How does a small protein hold on to a surface that is greasy in one place and charged right beside it? That was the problem posed by a DUF2383 domain-containing protein from Alphaproteobacteria. Its site, built from helices and loops, mixed hydrocarbon that gains from burial with polar groups that need a partner once their water is stripped away.

The target had this sequence: MVTTVGTENSTEKLIENCILLEHDAIAAYETVIDRLESTEFRARLRDFRDDHLSHLDALKAIAGEHGVAVPESGDAKEMMTTGKIKLADFVGDDGTILRAMTTNEADTVSAYEHAVANDNLPAAMRPMVESALADERRHKDWMERNSTRG

The starting design was a three-helix minibinder of 71 residues: SREEERALRALADRINRIANGPPGADRAEVERLAEEFLRRVEELRRAGSLSDEFTPFQVQRLLRRLFYAAR

A model of the two together, with the target as the first chain:
């Protein structure tokens, strides 16, 4: 696990990092969906991506309520480009894709587990965090089971 | 090697502290850390020694938060 999202010491940073996490989740799904050979897997991952879009919409509403600027998917990209930050393209078969996505969803589960226990979590945000955590556990379990099927 | 893997994890820990810390992180420091982190990731990947937790998605996830802290 590489990220510590969900452990922030301020409400503003917690909201920002959850939004960034959902942007990264959506981007990962959009990178891999059309690369899957299985039409069943493509359909399932589209459903999972749509769950992340719903999480993002809820987080943006919460950010607005708290006066927190909403990070967008393209934010930071200019600075990363200037620093010669070029991320490797993802290549792999369906099983490899699902294993990578299992890692992503496990990280997201940990983030929302931290968030639900964070003293800085706004009361208005708790229902969506609990719902998102359930979604992410379901995504992770499904991907894990299917990453080893031939 | 264990030393190389330990150094990568120490960089990741430092990057996480900045990414989760207050806004206004020093941009030059952020750029330097990102460059060093990626260099080490690539070295370990090419050597076949990179831990499975450092997928391209996880690297992107970490660095995006880092650069957002410098906005």
């Amino acid at each position: 696990m590489v990220t510590t999202v969900g452990t922030e010491n301020s409400t503003e940073k917690l909201i920002e990092n959850c939004i960034l996490l959902e942007h990264d989740a959506i981007a990962a799904y959009e990178t891999v969906i059309d690369r899957l050979e299985s039409t069943e897997f493509r359909a399932r991952l589209r459903d999972f991506r749509d769950d992340h879009l719903s999480h993002l919409d809820a987080l943006k509403a919460i950010a607005g309520e708290h006066g927190v600027a909403v990070p967008e998917s393209g934010d930071a990209k200019e600075m990363m480009t200037t620093g010669k930050i070029k991320l490797a393209d993802f290549v792999g078969d369906d099983g490899t894709i699902l294993r990578a996505m299992t890692t992503n969803e496990a990280d997201t589960v940990s983030a929302y587990e931290h968030a639900v226990a964070n003293d800085n979590l706004p009361a208005a945000m708790r229902p969506m965090v609990e719902s998102a955590l359930a979604d992410e556990r379901r995504h992770k379990d499904w991907m894990e089971r299917n990453s080893t099927r031939g | 090697s264990r030393e190389e893997e330990r150094a990568l994890r120490a960089l990741a820990d430092r990057i996480n502290r900045i990414a989760n810390g207050p806004p206004g992180a020093d941009r030059a420091e952020v750029e330097r850390l990102a460059e060093e982190f990626l260099r080490r990731v690539e070295e370990l990947r090419r050597a076949g020694s990179l831990s499975d937790e450092f997928t391209p998605f996880q690297v992107q996830r970490l660095l995006r938060r880092l650069f957002y802290a410098a906005r």

Every structure and binding effect here came from computation, not experiment. Each mutant was made from, and compared with, the best design so far, which I'll call the working design.

## Mutant 1: Ala69Ser

The first mutation put serine in place of Ala69, which sat on the binder's third helix and only grazed the target's Lys13. Ala69Ser had essentially no effect on predicted binding and was not kept. Serine grazed the same lysine, so its hydroxyl probably had little to offer at this fringe.

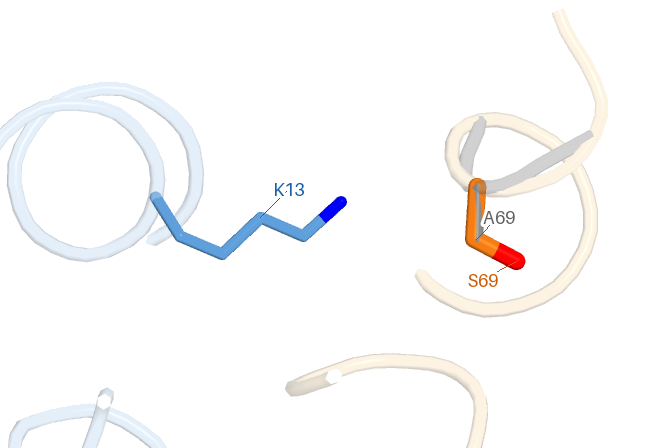
Ala69Ser is shown beside the target's Lys13, with the old side chain gray, the new one orange and the target residue blue. Each close-up shows one of several predicted models, with close polar atoms joined by dashes; the text follows the consensus of the predictions, so the two can differ.

## Mutant 2: Phe57Gln and Arg65Met

Both mutations fell on helix 3. Phe57 nestled among the target's Ala28, Thr31, Val32, Phe90, Ala100 and Asn104, while Arg65 lay against target Val5, Asn17 and Leu20. This binder was expected to bind far less avidly than the working design. No reliable bound structure emerged. A polar amide plausibly suited the largely nonpolar pocket poorly, but the two effects could not be separated.

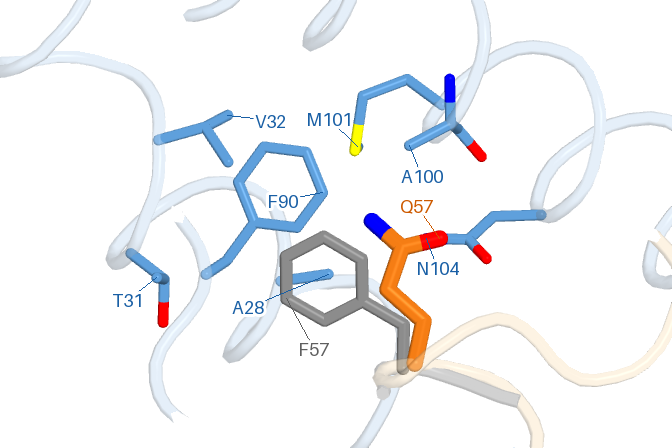
Phe57Gln is laid onto the earlier design's pose, among target Ala28, Thr31, Val32, Phe90 and Ala100.

## Mutant 3: Arg61Trp

Arg61, midway along helix 3, rested on the target's Leu21 and Asp24 and formed a salt bridge with its Asp107. With tryptophan in place, predicted binding was far worse. The binder could not be placed with confidence, but I would infer that a rigid, neutral ring was a poor substitute for a flexible cation between two carboxylates.

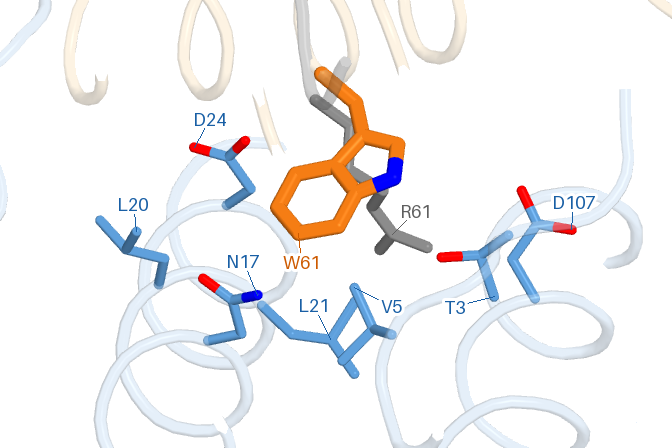
Arg61Trp is shown with target residues including Leu21, Asp24 and Asp107.

## Mutant 4: Leu38Met and Ala70Pro

Leu38 on helix 2 leaned on the target's Ile85, and Ala70, at the end of helix 3, brushed target Met79. With both mutations, the complex was predicted to form far less readily. Its geometry was too uncertain to read. Proline, lacking a backbone NH, may have frayed the helix, though the methionine could also have contributed.

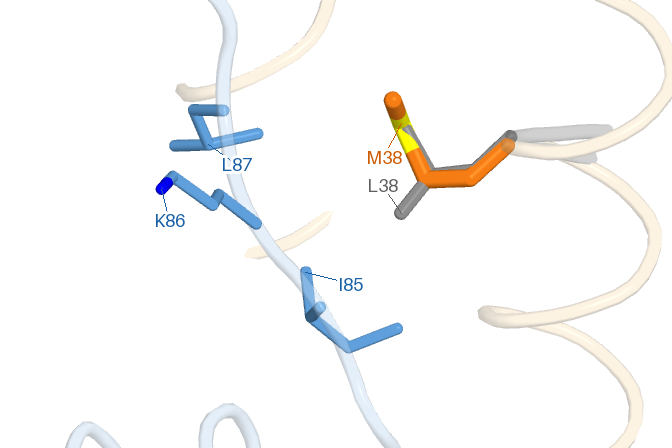
Leu38Met is overlaid on the earlier design's pose, near target Ile85, Lys86 and Leu87.

## Mutant 5: Arg64Phe

Arg64 on helix 3 made a salt bridge with the target's Asp24 and a hydrogen bond to the backbone of its Ser73. In the calculations, Arg64Phe appeared roughly neutral, so arginine stayed. The ring settled against target Ala76, Lys77 and Met80, while the binder's Gln60 and Arg61 took up polar bonds to Asp24. New packing and helpful neighbours seemingly covered the loss.

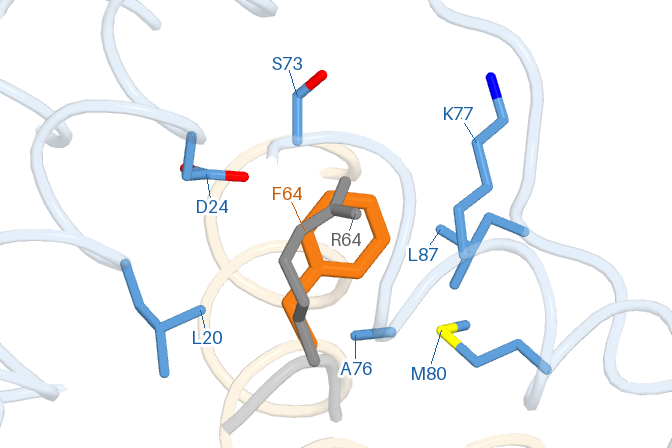
Arg64Phe is shown with target Asp24, Ser73, Ala76, Lys77 and Met80.

## Mutant 6: Phe57Leu

Here leucine replaced the ring that occupied the target's pocket around Val32 and Phe90. Once Phe57Leu was made, the modelled interaction was undermined. Leucine kept most of the pocket contacts, exchanging target Asn104 for Met101, but binder helix 1 lost contacts with target Thr4, Lys13 and Asn17. Being hydrophobic was apparently not enough here.

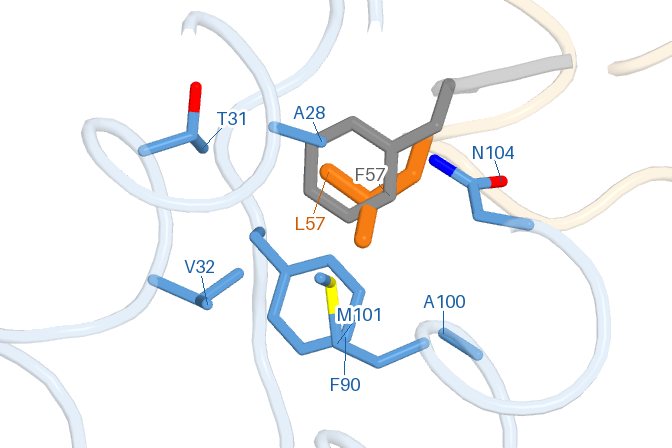
Phe57Leu is shown among target Val32, Phe90, Met101 and Asn104.

## Mutant 7: Arg27Trp and Ala70Phe

Arg27 on helix 2 lay against the target's Met79, which the binder's Ala70 only just reached. Making both aromatic greatly weakened predicted binding. There was no trustworthy structure to inspect. Methionine often welcomes aromatic neighbours, but one or both rings may have been too bulky for this corner.

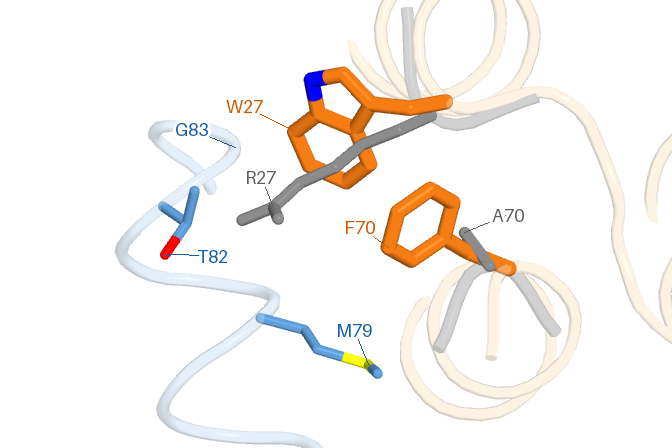
Arg27Trp and Ala70Phe are shown near target Met79, Thr82 and Gly83.

## Mutant 8: Phe57Met

Methionine was next to replace Phe57 in the pocket lined by target Thr31, Val32 and Phe90. This binder was expected to bind less avidly than the working design. Its side chain reached target Met101 but let go of Thr31 and Val32. Taken with the leucine result, this suggested that a broad, flat ring filled the pocket better than an aliphatic chain.

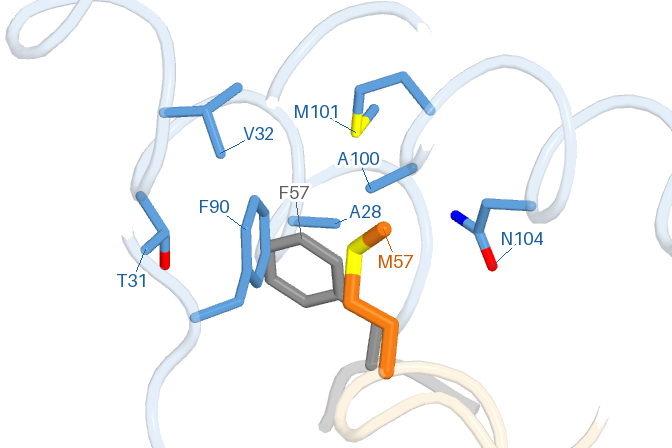
Phe57Met is shown among target Thr31, Val32, Phe90 and Met101.

## Mutant 9: Asn20Tyr and Phe67Leu

Asn20 on helix 1 hydrogen-bonded to the target's Thr4 and Asn17, and Phe67 on helix 3 covered target Met79, Met80 and Ile85. With both mutations in place, the binder was predicted to hold the target far worse. No convincing arrangement was found. Disturbing either the polar network or the greasy patch could have been responsible.

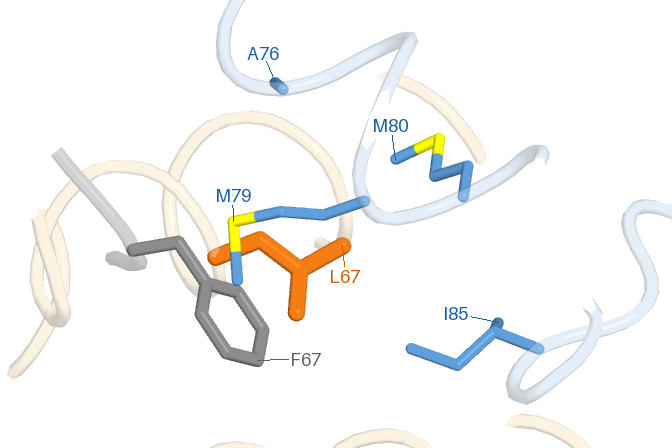
Phe67Leu is shown beside target Ala76, Met79, Met80 and Ile85.

## Mutant 10: Arg65Ser and Arg71Phe

Arg65 stretched across the target's Val5, Asn17 and Leu20, while the binder's last residue, Arg71, paired with target Asp75. After these mutations, the complex was expected to form less readily. Ser65 made no lasting contact, and Phe71 turned to target Met79. The Arg71 salt bridge had also vanished in mutants 1 and 5 without evident cost, so I suspect the shortening at position 65, although it was never tested alone.

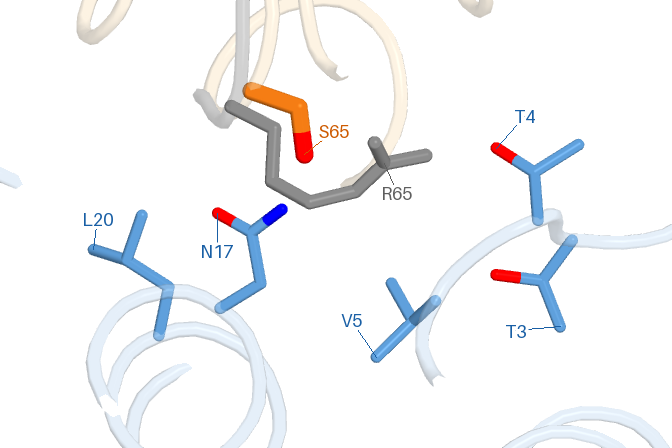
Arg65Ser is shown with target Val5, Asn17 and Leu20.

## Mutant 11: Asn20Tyr and Leu38Ile

This pair altered Asn20, the partner of target Thr4 and Asn17, and Leu38, which touched target Ile85. By computation, it appeared to compromise binding. Tyr20 lay against target Val5 and Asn17 without the old hydrogen bonds, the binder's Asn16 and Ala19 lost contacts too, and Ile38 scarcely reached Ile85. Lost polar bonds and looser packing were both plausible causes.

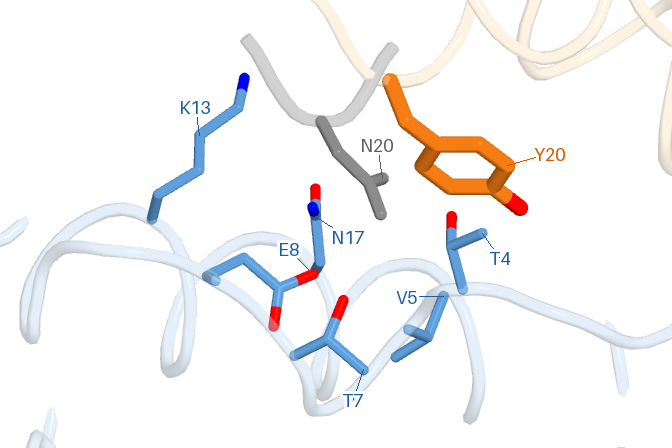
Asn20Tyr is shown with target Thr4, Val5, Glu8 and Asn17.

## Mutant 12: Gln60Phe

Gln60 on helix 3 touched only the target's Leu87. Once it became phenylalanine, the predicted interaction was weakened. The ring added contacts with target Asp24, Ala76, Met80 and Ile85, but the binder shifted, and its Asn16, Arg27 and Ala34 lost their packing. The local gain may have been paid for across the rest of the interface.

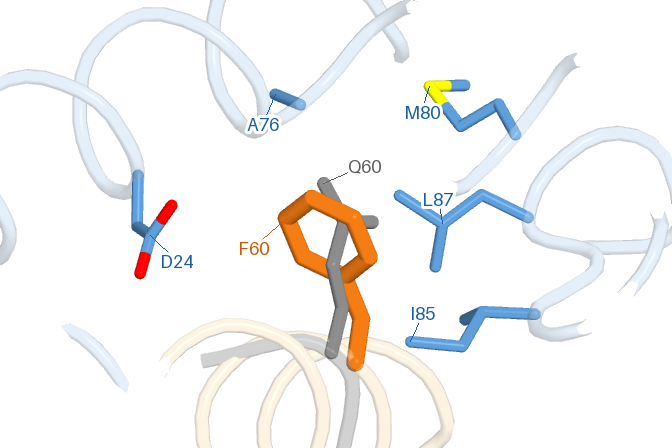
Gln60Phe is shown among target Asp24, Ala76, Met80, Ile85 and Leu87.

## Mutant 13: Gln58Thr

The working design was still the starting sequence, in which Gln58 on helix 3 touched target Thr103 and Asp107 and hydrogen-bonded to target Asn104. Gln58Thr improved predicted binding and was carried forward. Threonine sat against the target's Val2 instead, while the binder's Asn16 gained a hydrogen bond to the backbone of target Thr4, and Asn20 gained one to target Thr7. The shorter side chain may have let the target's N-terminal loop settle against the binder.

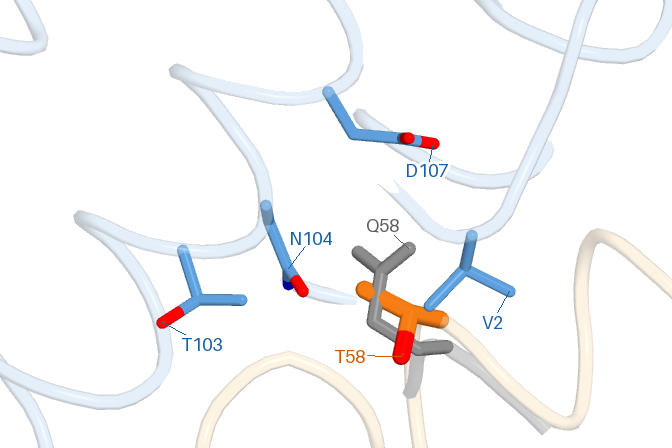
Gln58Thr is shown with target Val2, Thr103, Asn104 and Asp107.

## Mutant 14: Phe57Leu and Phe67Leu

In the new working design, Phe57 still filled its pocket and Phe67 covered target Met79 and Met80. With leucine at both, the binder was expected to bind far less avidly. Leu57 lost target Thr31, Leu87, Phe90 and Asn104 while gaining Ala100 and Met101, and Arg61 lost its salt bridge to target Asp107. Leu67 kept both methionines and added target Ile85. Poorer pocket filling probably contributed, but each mutation's share was unknown.

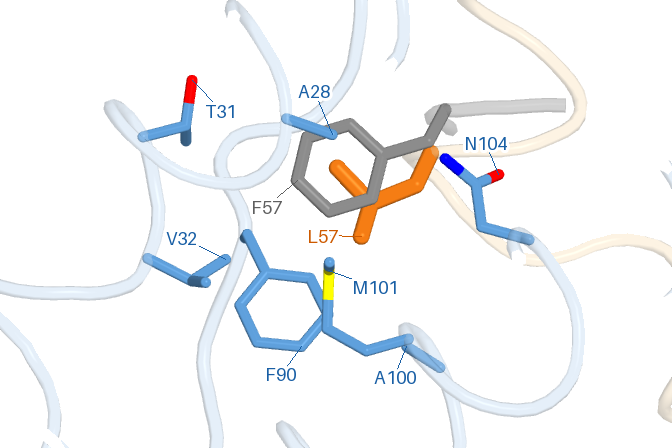
Phe57Leu is shown with target Thr31, Phe90, Ala100 and Met101.

## Mutant 15: Arg64Pro and Phe67Pro

Arg64 now paired with the target's Asp24 and bonded to the backbone of its Glu72, Ser73 and Asp75, while Phe67 rested on the target's methionine pair. With two prolines in place, modelled binding was far worse. No dependable complex emerged. Besides removing those side chains, the prolines probably distorted helix 3, which carried most of the interface.

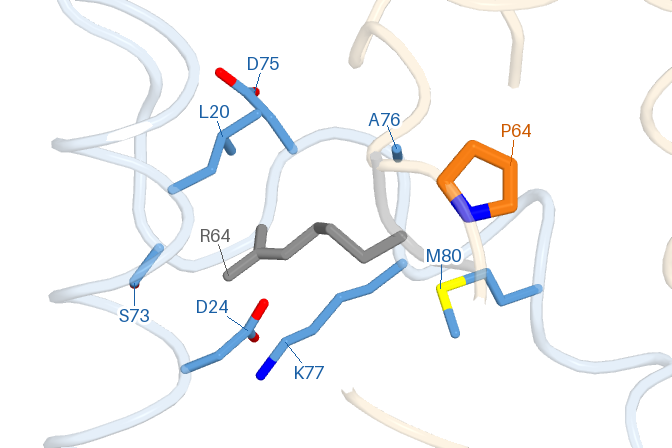
Arg64Pro is laid onto the earlier design's pose, near target Asp24, Ser73 and Asp75.

## Mutant 16: Arg27Met and Phe67Leu

Arg27 and Phe67 both touched the target's Met79, and Phe67 also met its Met80. With these mutations, the complex was predicted to form far less readily. Met27 found no stable partner, whereas Leu67 still touched both methionines. Such modest changes did not explain so large a drop. Every mutant containing Phe67Leu fared much worse, but each carried a second mutation.

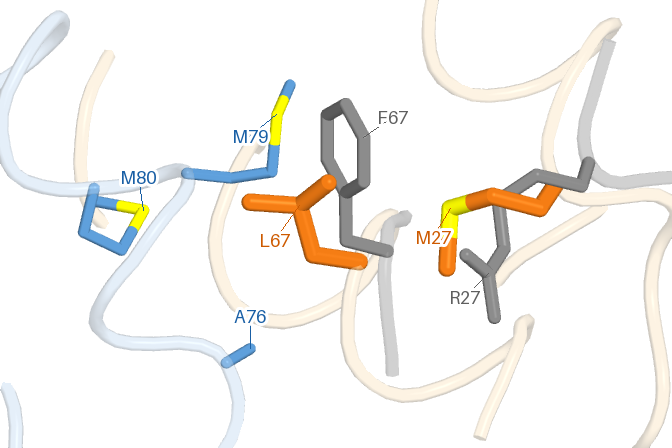
Phe67Leu and Arg27Met are shown with target Ala76, Met79 and Met80.

## Mutant 17: Ala19Asn and Phe54Trp

Ala19 on helix 1 skimmed the target's Lys13 and Asn17, and Phe54, in the loop before helix 3, touched target Val2. In the calculations, the pair appeared to boost binding, and both joined Gln58Thr in the working design. Asn19 hydrogen-bonded through its backbone to target Asn17, Trp54 stayed on Val2, and the binder's Gln60 and Leu63 gained target Ile85, though some hydrogen bonds elsewhere were lost. A subtle reseating may have helped, but neither mutation could be credited alone.

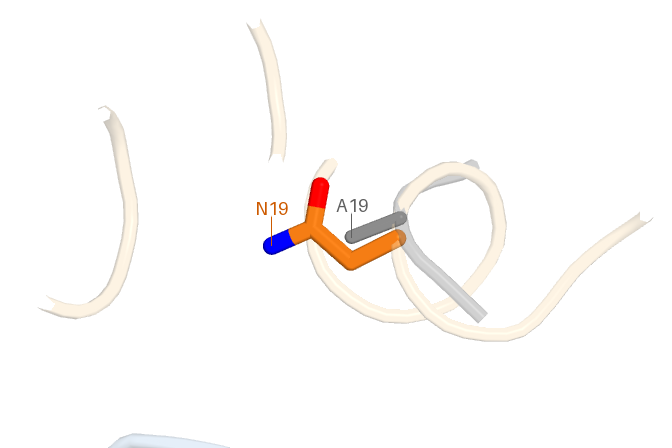
Ala19Asn is shown with no target residue close enough to be drawn.

## Mutant 18: Tyr68Val

Tyr68 on helix 3 spanned the target's Leu20, Pro71, Asp75 and Ala76. Once Tyr68Val was made, the predicted interaction was severely undermined, so tyrosine stayed. Valine reached only Leu20, and the binder's Asn16 and Asn19 lost hydrogen bonds. It was probably too short to bridge the target's helix and neighbouring loop.

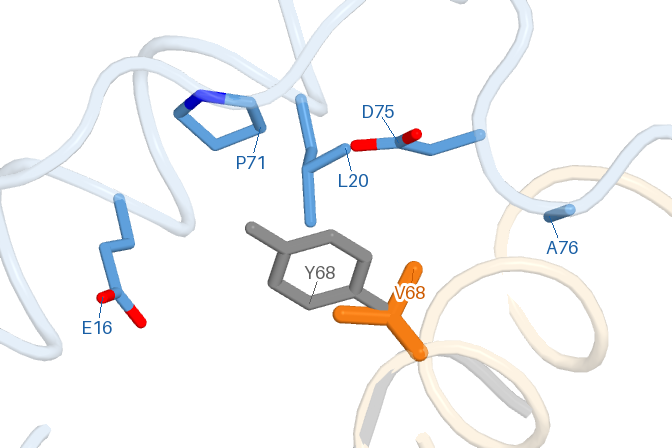
Tyr68Val is shown with target Glu16, Leu20, Pro71, Asp75 and Ala76.

## What the target wanted

The best design overall was mutant 17, carrying Ala19Asn, Phe54Trp and Gln58Thr. It was predicted to bind far better than the start, with a confidently modelled interface.

Its sequence was: SREEERALRALADRINRINNGPPGADRAEVERLAEEFLRRVEELRRAGSLSDEWTPFTVQRLLRRLFYAAR

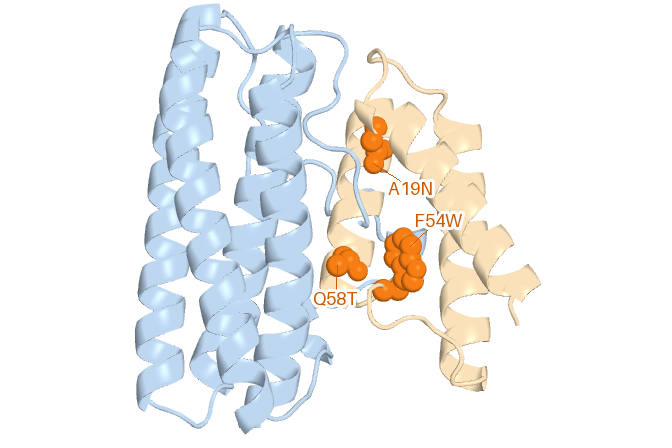
The whole final complex is shown with the target pale blue, the binder pale orange, and the Ala19Asn, Phe54Trp and Gln58Thr side chains as orange spheres.

So what should you take away? The predictions favored a third helix that matched the target's chemistry patch by patch. Single mutations made the clearest case for the ring of Phe57 in the pocket by target Val32 and Phe90, the positive charge of Arg61 between target Asp24 and Asp107, and the long aromatic reach of Tyr68. Paired mutations suggested, less firmly, keeping Phe67 on the target's methionines and a long side chain at position 65. Position 64 accepted either arginine or phenylalanine.

Along the target's N-terminal loop, the predictions favored a compact threonine at binder position 58, with Asn16 and Asn20 supplying hydrogen bonds. Asn19 and Trp54 were favored as a pair. The things to avoid were aliphatic replacements for the interface rings, bulky aromatics at positions 60 and 61 and, on paired evidence only, prolines in helix 3 or added rings around target Met79.